Nanobody edits against a cysteine-rich CPCC domain protein

An aspartate in a helix marks this site, offering a binder both a negative charge and a partner for hydrogen bonds. It belongs to the target, a cysteine-rich CPCC domain-containing protein from Flavobacteriales. The structures and binding effects described here are computed estimates, and none has been tested by experiment.

Target sequence: MDKNNHTSTSQCICCGYFSLEQKGAAEICTVCFWEDDGETDLDVISNPNVMTLREGRDNFLKFGAHDKQYIKDVVKNPETIFKKGNLPTY

Starting nanobody (VHH) sequence: ELQLVESGGGLVQAGGSLTVSCAASGFTFSEYFMHWSRQAPGKERELVATIAAAGSTRYADTVKGRFTISRDNAKNTLYLQMNSLKPEDTAMYYCARKEITEVARTYWGQGTQVTVSG

Computed backbone of the complex, before any changes:
């Protein structure tokens, strides 16, 4: 049984880091704490994240997490661990 | 060598409570996000709860208010307290560690069976 080996990564749409194991898995990003709920509209409230994607992105740029309550929980210096890509604009 | 060993599963009546545990070894437990996931027969694995290194938690909507994830970093142990159990909670429960390298891989334990009757 193949239980633990994955070699692919997916981009978190909040922070841009390739920190997710698979798209559509409802994963919580370790870099910014954003839960990948499938919502891509910048201005619609993401229910599990309790803010819009635009707000989450702005917060990450400001203080390193999508919400300031998670600053101490996220991976430090993510640029030394993960690749980062450009974020799509909607 | 990385090991995750779940225990504490069993048979419980609907409305009851149960705590499952996960003993971790082979890595610096306190630095990692840890998860509980579950899988019922014929269904996909479902994320149940997550606890970050600093202790912040997230829960699946299906368990909010009933389940509590916690960790004891001194004992390298992850816990899931399950209250108000329903037959729908019947599943194999897995402890999981999320990898923090370029390959975003998850390591899972062997699982512990929770069966809710009623």
């Amino acid at each position: 049984m193949d239980k633990n080996n994955h070699t692919s990564t997916s981009q978190c749409i909040c922070c841009g880091y390739f920190s997710l194991e698979q798209k559509g898995a409802a994963e919580i990003c370790t870099v910014c704490f954003w839960e990948d709920d499938g919502e891509t509209d910048l201005d619609v409230i993401s229910n599990p994240n309790v803010m819009t994607l635009r707000e989450g992105r702005d917060n990450f740029l400001k203080f390193g997490a999508h919400d300031k309550q998670y600053i101490k929980d996220v991976v430090k210096n993510p640029e030394t661990i993960f690749k980062k890509g450009n974020l799509p604009t909607y | 060598e990385l090991q995750l060993v779940e225990s504490g599963g069993g048979l419980v009546q609907a409305g009851g409570s149960l705590t499952v545990s996960c003993a971790a070894s082979g890595f610096t437990f306190s630095e990692y996000f840890m998860h509980w996931s579950r899988q019922a027969p014929g269904k996909e694995r479902e994320l149940v709860a997550t606890i970050a290194a600093a202790g912040s938690t997230r829960y699946a909507d299906t368990v909010k208010g009933r389940f509590t994830i916690s960790r004891d970093n001194a004992k390298n142990t992850l816990y899931l307290q399950m209250n108000s159990l329903k037959p729908e909670d019947t599943a194999m429960y897995y402890c999981a560690r999320k990898e923090i390298t370029e390959v975003a891989r998850t390591y899972w334990g062997q699982g512990t069976q929770v069966t809710v009757s009623g």

Numbering runs sequentially along each chain, without an antibody scheme. The aspartate is target Asp73. Of the nanobody's binding loops, CDR2 hydrogen bonds to it, CDR1 rests against it, and CDR3 lies along target Ser19 to Glu21. Both chains begin with a Phe33. Each variant is made from the running best, initially the starting design, and compared with it.

Do binder Phe33 to Asn and Lys98 to Arg cost us anything in binding? Prediction: yes, binding weakens. In CDR1, Phe33 rests against target Thr30, Phe33 and Asp73. In CDR3, Lys98 forms a salt bridge with target Glu27 and a hydrogen bond to the target's Ser19 backbone. The variant cannot be placed reliably, so its contacts are unknown and neither edit can be singled out.

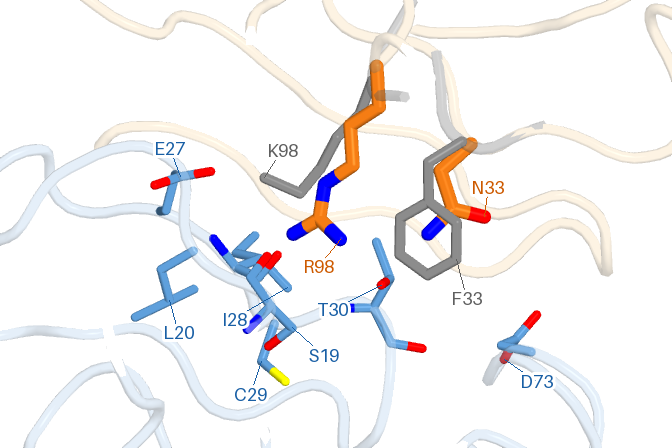
Binder Phe33 to Asn and Lys98 to Arg on the earlier pose, with old side chains gray, new ones orange, and target residues including Glu27, Thr30 and Asp73 blue. Each close-up shows one of several predicted models, with close polar atoms joined by dashes; some don't hold up in repeat predictions, and the text doesn't count them.

What's the binding verdict on binder Arg58 to Phe, Thr106 to Lys and Tyr107 to Asn? Prediction: unfavorable, with weaker binding. Arg58 in CDR2 pairs with target Glu35 and hydrogen bonds to target Asn49, His66 and the Phe33 backbone. In CDR3, Thr106 bonds to target Glu21, while binder Tyr107 has no lasting contact. No dependable pose emerges, but phenylalanine's inability to make arginine's polar bonds plausibly contributes.

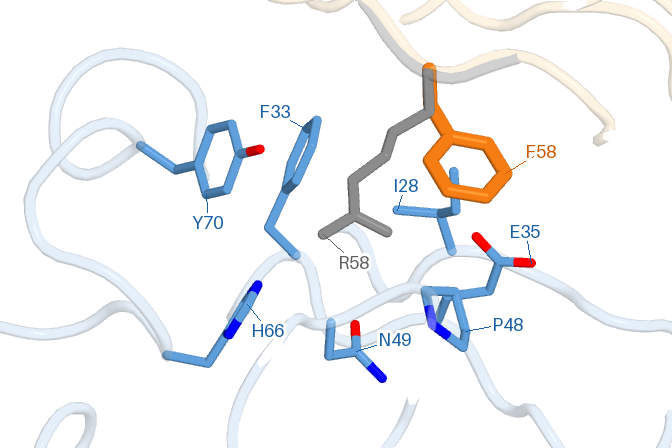
Binder Arg58 to Phe on the earlier pose, near target Glu35, Asn49 and His66.

Binder Ala52 to Gly: keep or toss, binding-wise? Prediction: keep; binding improves. This CDR2 alanine sits against target Phe33 and Asp73, which glycine only grazes. In exchange, binder Ala53 gains packing and a backbone hydrogen bond with target Asp73, and binder Phe33 reaches target Val74, although binder Val103 loosens from target Thr7. Removing the methyl group may let the loop settle closer around the aspartate. This becomes the running best.

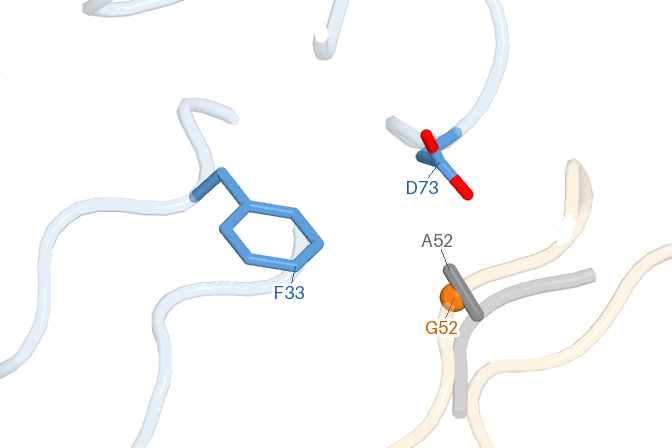
Binder Ala52 to Gly beside target Phe33 and Asp73.

Is there a binding cost to binder Phe33 to His, Ala53 to Arg and Ala104 to Met? Prediction: yes, a large one. The ring lying on target Thr30, Phe33, Asp73 and Val74 becomes more polar, and long side chains replace the alanines at target Asp73 and Ser19. Crowding is possible, but the variant's placement is too uncertain to show it.

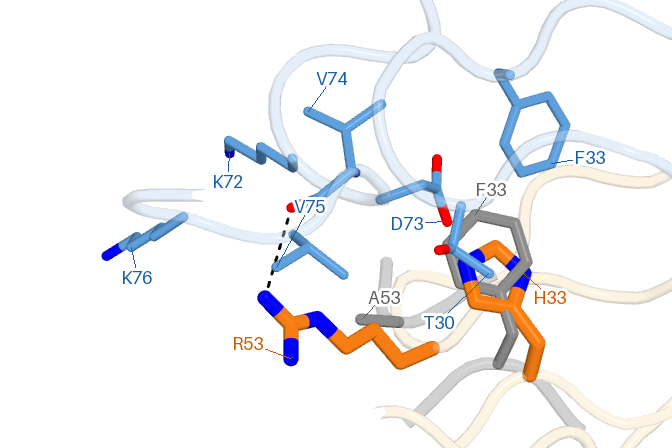
Binder Phe33 to His and Ala53 to Arg near target Phe33, Asp73 and Val74.

What's the verdict on binder Phe33 to Tyr, Gly52 to Asn and Ile100 to Leu? Prediction: unfavorable, with much weaker binding. Tyrosine adds a hydroxyl to a packed ring, asparagine adds bulk beside target Phe33 and Asp73, and leucine reshapes a CDR3 residue that skims target Ile81. Tight space at binder position 52 would fit glycine's advantage over alanine, though there is no trustworthy pose to confirm this.

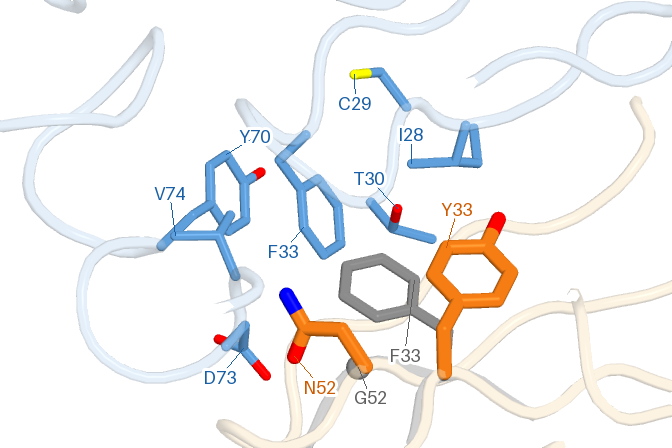
Binder Phe33 to Tyr and Gly52 to Asn on the earlier pose, near target Thr30, Phe33 and Asp73.

Binder Glu102 to Pro: keep or toss? Prediction: either; binding is about the same. This CDR3 glutamate shares a backbone-to-backbone hydrogen bond with target Ile81. Proline gives that up and only brushes target Thr9, Phe18 and Ile81, while binder Arg105 loses its packing with target Asn5. Proline's rigidity may offset the losses. The running best is unchanged.

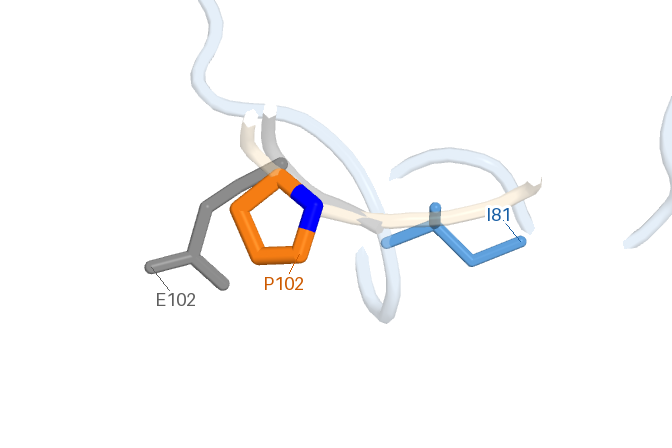
Binder Glu102 to Pro beside target Ile81.

Does binder Ala104 to Lys cost us anything? Prediction: yes, binding drops sharply. Alanine in CDR3 fits against target Ser19, whereas lysine makes only glancing contact with target Asn5 and Glu21. Binder Arg105 also comes away from target Asn5. A compact side chain seems more useful here than a long, charged one that finds no salt bridge.

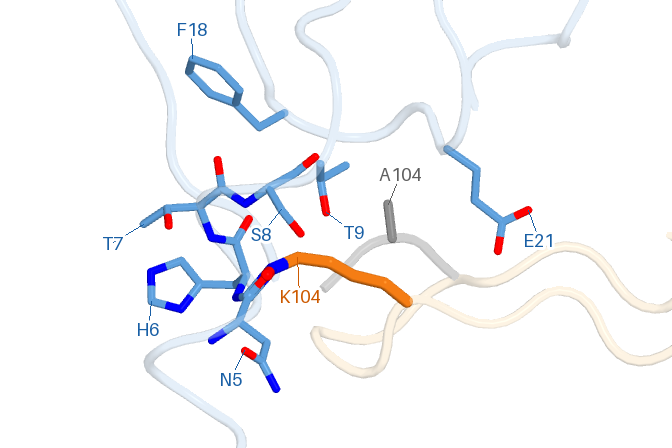
Binder Ala104 to Lys near target Asn5, Phe18 and Glu21.

What's the binding verdict on binder Ser56 to Thr and Lys98 to Arg? Prediction: unfavorable, with far weaker binding. Arginine retains lysine's contacts with target Ser19, Glu27 and Thr30. Threonine in CDR2 still meets target Tyr70 and Asp73, but loses serine's backbone bond to that aspartate and its packing with target Phe33. The binder shifts, and its Ala53 and Ala54 stop packing against target Asp73. Either threonine's extra methyl or arginine's longer reach could be responsible.

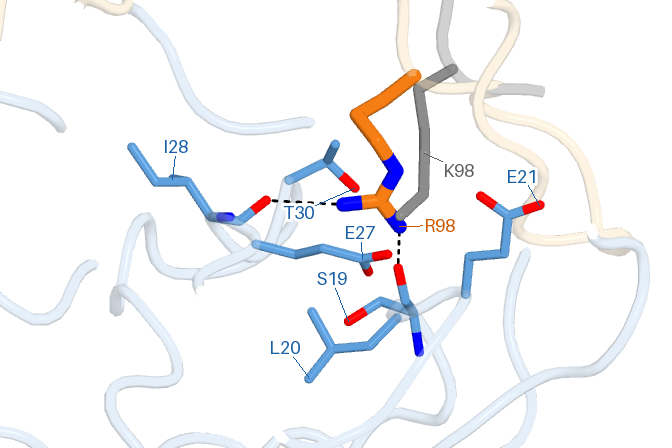
Binder Lys98 to Arg near target Ser19, Glu27 and Thr30.

Binder Glu99 to Asp: keep or toss? Prediction: either; binding is essentially unaffected. The CDR3 glutamate hardly reaches target Phe82, and the shorter aspartate has no steady partner. With the charge preserved, there is probably little to lose. The running best stays as it is.

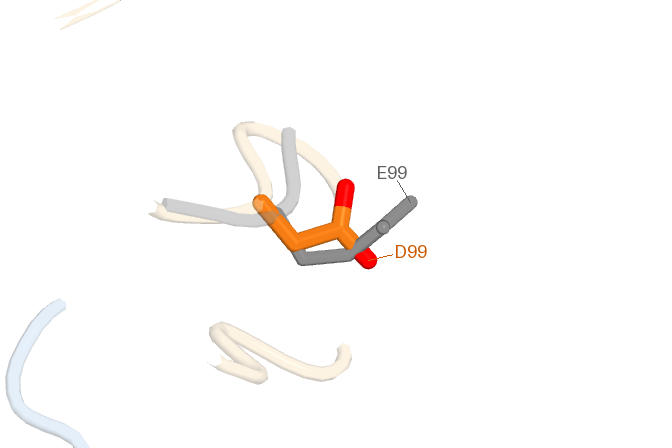
Binder Glu99 to Asp, with no target residue close enough to draw.

Does binder Arg58 to Val cost us binding? Prediction: yes, a great deal. Valine preserves the nonpolar contact with target Ile28 and Phe33, but loses the salt bridge to target Glu35 and the hydrogen bonds to target Asn49 and His66. The pose moves, and binder Ser56 loses its backbone bond to target Asp73. This lone edit suggests that arginine's charged tip helps hold CDR2 in place.

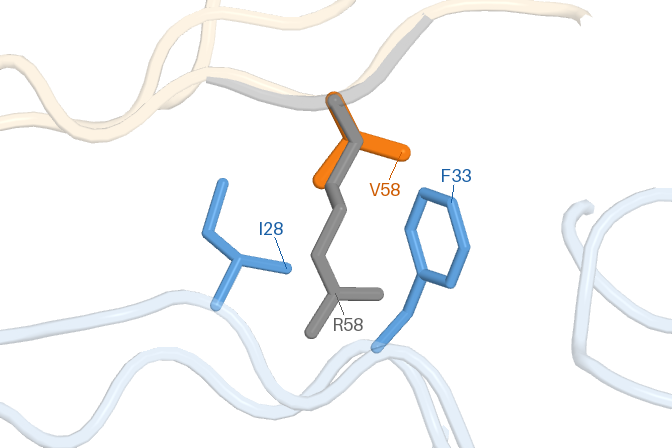
Binder Arg58 to Val near target Ile28 and Phe33, with the old binder laid onto the new pose.

What's the verdict on binder Lys98 to Pro? Prediction: unfavorable, with much weaker binding. Lysine links the base of CDR3 to target Ser19, Glu27 and Thr30. Proline has no charge to offer the glutamate and also constrains the backbone. Either effect could matter, and the model finds no convincing arrangement of the complex.

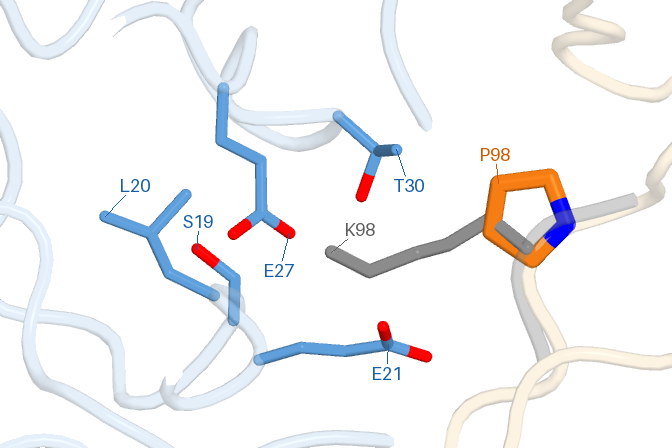
Binder Lys98 to Pro near target Ser19, Glu27 and Thr30.

Binder Phe33 to Val: keep or toss? Prediction: toss; binding worsens. Valine still touches target Thr30 and Phe33 but falls short of target Asp73 and Val74. Binder Ser56 and Arg105 also lose packing, with target Phe33 and Asn5 respectively. A short side chain that branches next to the backbone may be an awkward shape here.

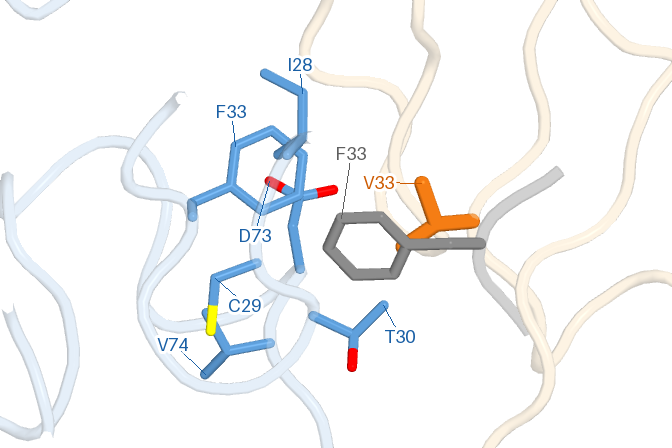
Binder Phe33 to Val near target Thr30, Phe33, Asp73 and Val74.

Do binder Phe33 to Leu, Glu102 to Pro and Val103 to Thr cost us anything? Prediction: no, they gain binding. Leucine packs only against target Phe33, proline gives up the backbone bond to target Ile81, and threonine, like valine, merely grazes target Thr9. Some CDR2 packing is lost, but new hydrogen bonds join binder Ser56 to the target's Gln69 backbone and binder Arg58 to target Tyr70. Binder Ile100 also settles on target Val75. The benefit may lie in this wider adjustment, with no single edit taking the credit. All three enter the running best.

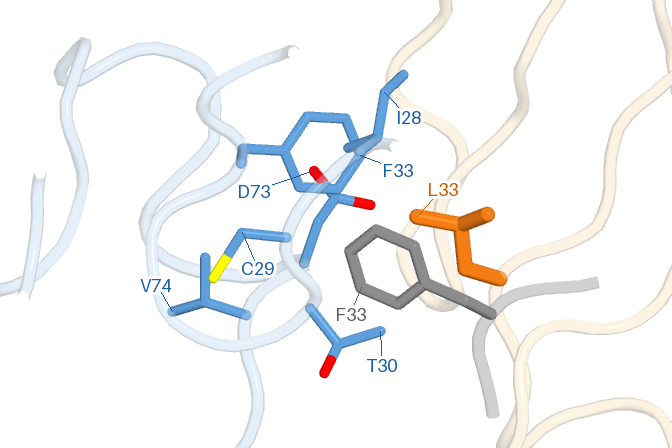
Binder Phe33 to Leu near target Thr30, Phe33 and Asp73.

What's the binding verdict on binder Ala53 to Gln, Ala54 to Lys and Ile100 to Trp? Prediction: unfavorable, with far weaker binding. Both alanines bond through their backbones to target Asp73, and the second also touches target Lys72, which could repel a new lysine. Tryptophan needs more room than the isoleucine lying on target Val75. Without a reliable pose, both explanations remain tentative.

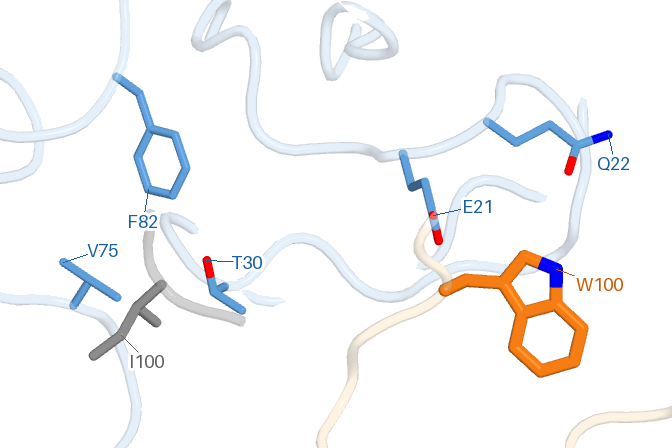
Binder Ile100 to Trp on the earlier pose, near target Thr30, Val75 and Phe82.

Binder Ala53 to Arg, Ala54 to Arg and Arg58 to Ile: keep or toss? Prediction: toss; binding worsens greatly. Bulky positive residues replace the alanines near target Lys72 and Asp73, and isoleucine cannot reproduce arginine's bonds to target Glu35, Asn49, His66 and Tyr70. The new contacts are unresolved, but the result agrees with the earlier valine edit at binder position 58.

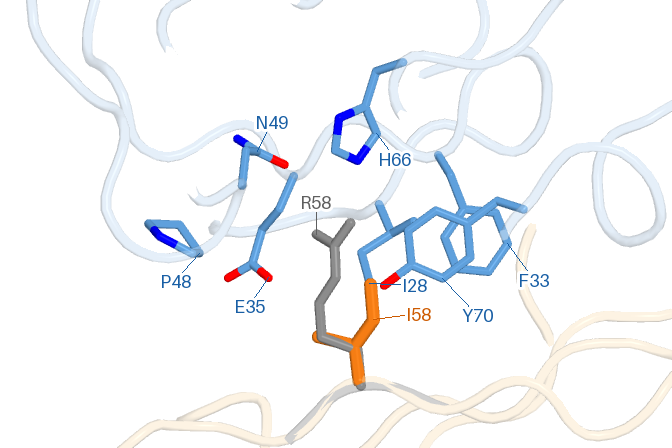
Binder Arg58 to Ile on the earlier pose, near target Glu35, Asn49, His66 and Tyr70.

Is there a binding cost to binder Ser56 to Leu, Thr101 to Leu and Arg105 to Tyr? Prediction: yes, a heavy one. Serine lies against target Tyr70 and hydrogen bonds to target Asp73 and the Gln69 backbone. In CDR3, the threonine only skims target Ile81 and Phe82, and the arginine skims target Glu21. Trading serine's hydroxyl for nonpolar bulk is a likely contributor, though the edits come together and the pose is uncertain.

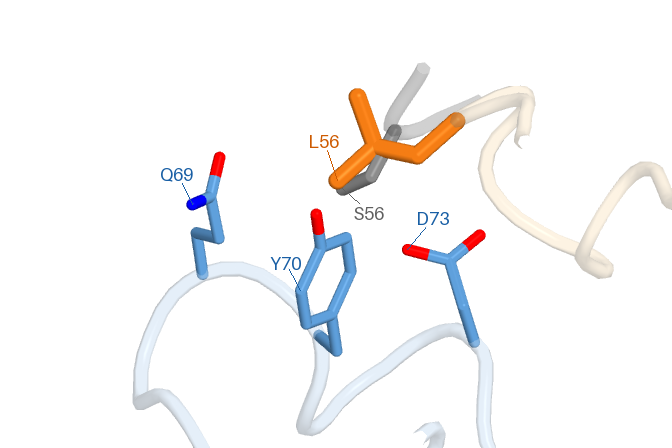
Binder Ser56 to Leu near target Gln69, Tyr70 and Asp73.

What's the verdict on binder Gly55 to His and Glu99 to Asp? Prediction: favorable, with stronger binding. Histidine in CDR2 keeps glycine's backbone hydrogen bond to target Asp73, and aspartate lightly touches target Thr30 where glutamate had no steady contact. These contacts do not explain the gain. The aspartate's earlier neutral showing points toward histidine, but that was in a different background. Both edits join the running best.

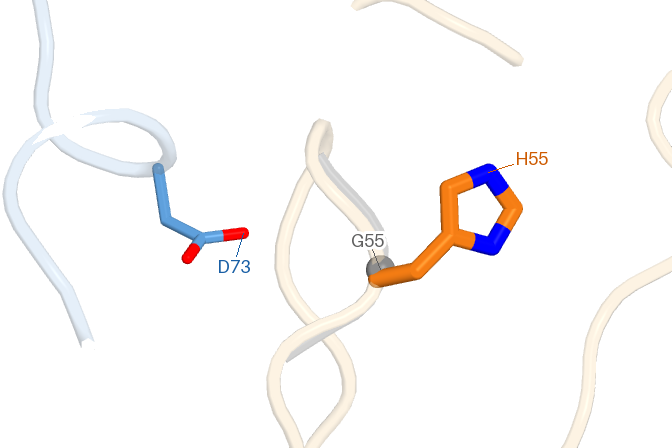
Binder Gly55 to His beside target Asp73.

Binder Arg105 to Lys: keep or toss? Prediction: either; binding hardly changes. Both side chains are positive and only brush target Glu21, so this CDR3 position appears to accept either. Binder Ile100 loses packing with target Thr30 at no evident cost. The running best keeps arginine.

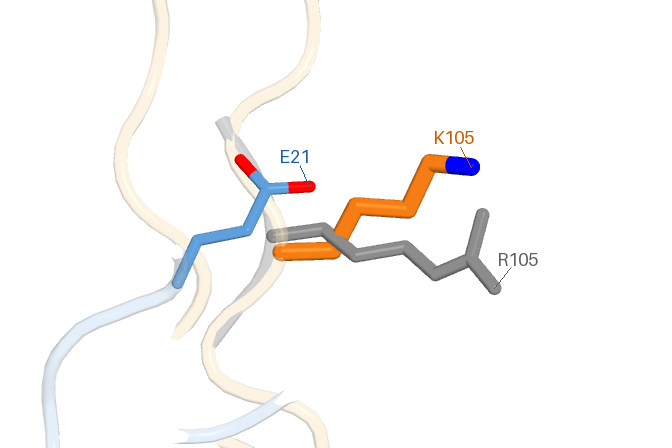
Binder Arg105 to Lys beside target Glu21.

Do binder Thr50 to Asn, Pro102 to Leu and Ala104 to Tyr cost us anything? Prediction: yes, binding falls steeply. Thr50 in CDR2 rests on target Ile28 and Phe33, a nonpolar patch that may suit asparagine poorly. In CDR3, leucine replaces the rigid proline on target Ile81, and tyrosine replaces the small alanine on target Ser19 and Leu20. The added bulk recalls lysine at binder position 104, but no credible pose shows which edit matters.

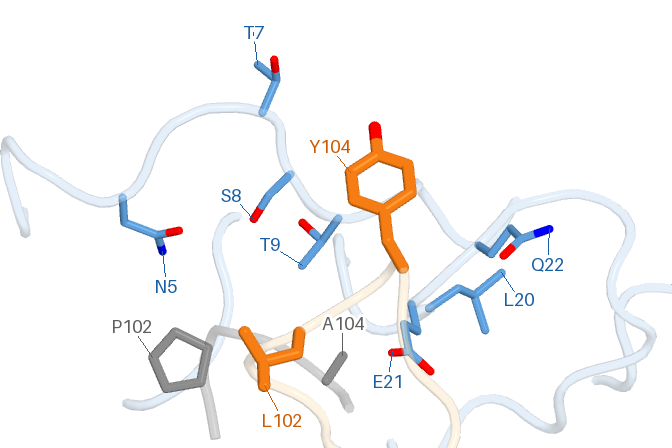
Binder Ala104 to Tyr and Pro102 to Leu on the earlier pose, near target Thr9, Leu20 and Glu21.

The best design overall carries Phe33 to Leu, Ala52 to Gly, Gly55 to His, Glu99 to Asp, Glu102 to Pro and Val103 to Thr. It is predicted to bind far better than the start, with moderate confidence in the modeled interface.

Final nanobody sequence: ELQLVESGGGLVQAGGSLTVSCAASGFTFSEYLMHWSRQAPGKERELVATIGAAHSTRYADTVKGRFTISRDNAKNTLYLQMNSLKPEDTAMYYCARKDITPTARTYWGQGTQVTVSG

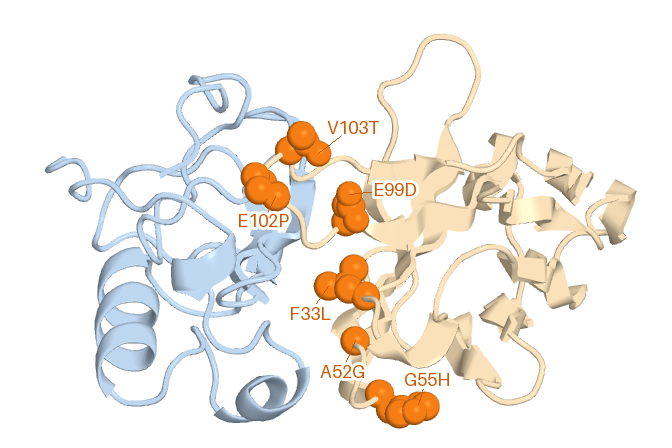
The whole final complex, with the target pale blue, the binder pale orange and side chains that differ from the start as orange spheres.

The predictions favor a binder whose CDR2 wraps target Asp73 in backbone hydrogen bonds from positions 54 to 56, with glycine at 52 and a small, polar serine at 56. They also favor a positive partner for each of two target glutamates. Binder Arg58 pairs with target Glu35 while bonding to target Asn49, His66 and Tyr70, and binder Lys98 pairs with target Glu27.

Around these anchors, the favored design uses modest side chains for packing: binder Leu33 and Thr50 on target Phe33, binder Ile100 on target Thr30 and Val75, and binder Ala104 on target Ser19 and Leu20. Binder Leu33, Pro102 and Thr103 are supported as a group, as are His55 and Asp99. The predictions argue most directly against a nonpolar replacement for binder Arg58, proline at 98, lysine at 104 and valine at 33. Combined edits also suggest avoiding extra bulk at binder positions 52 to 54 and 56.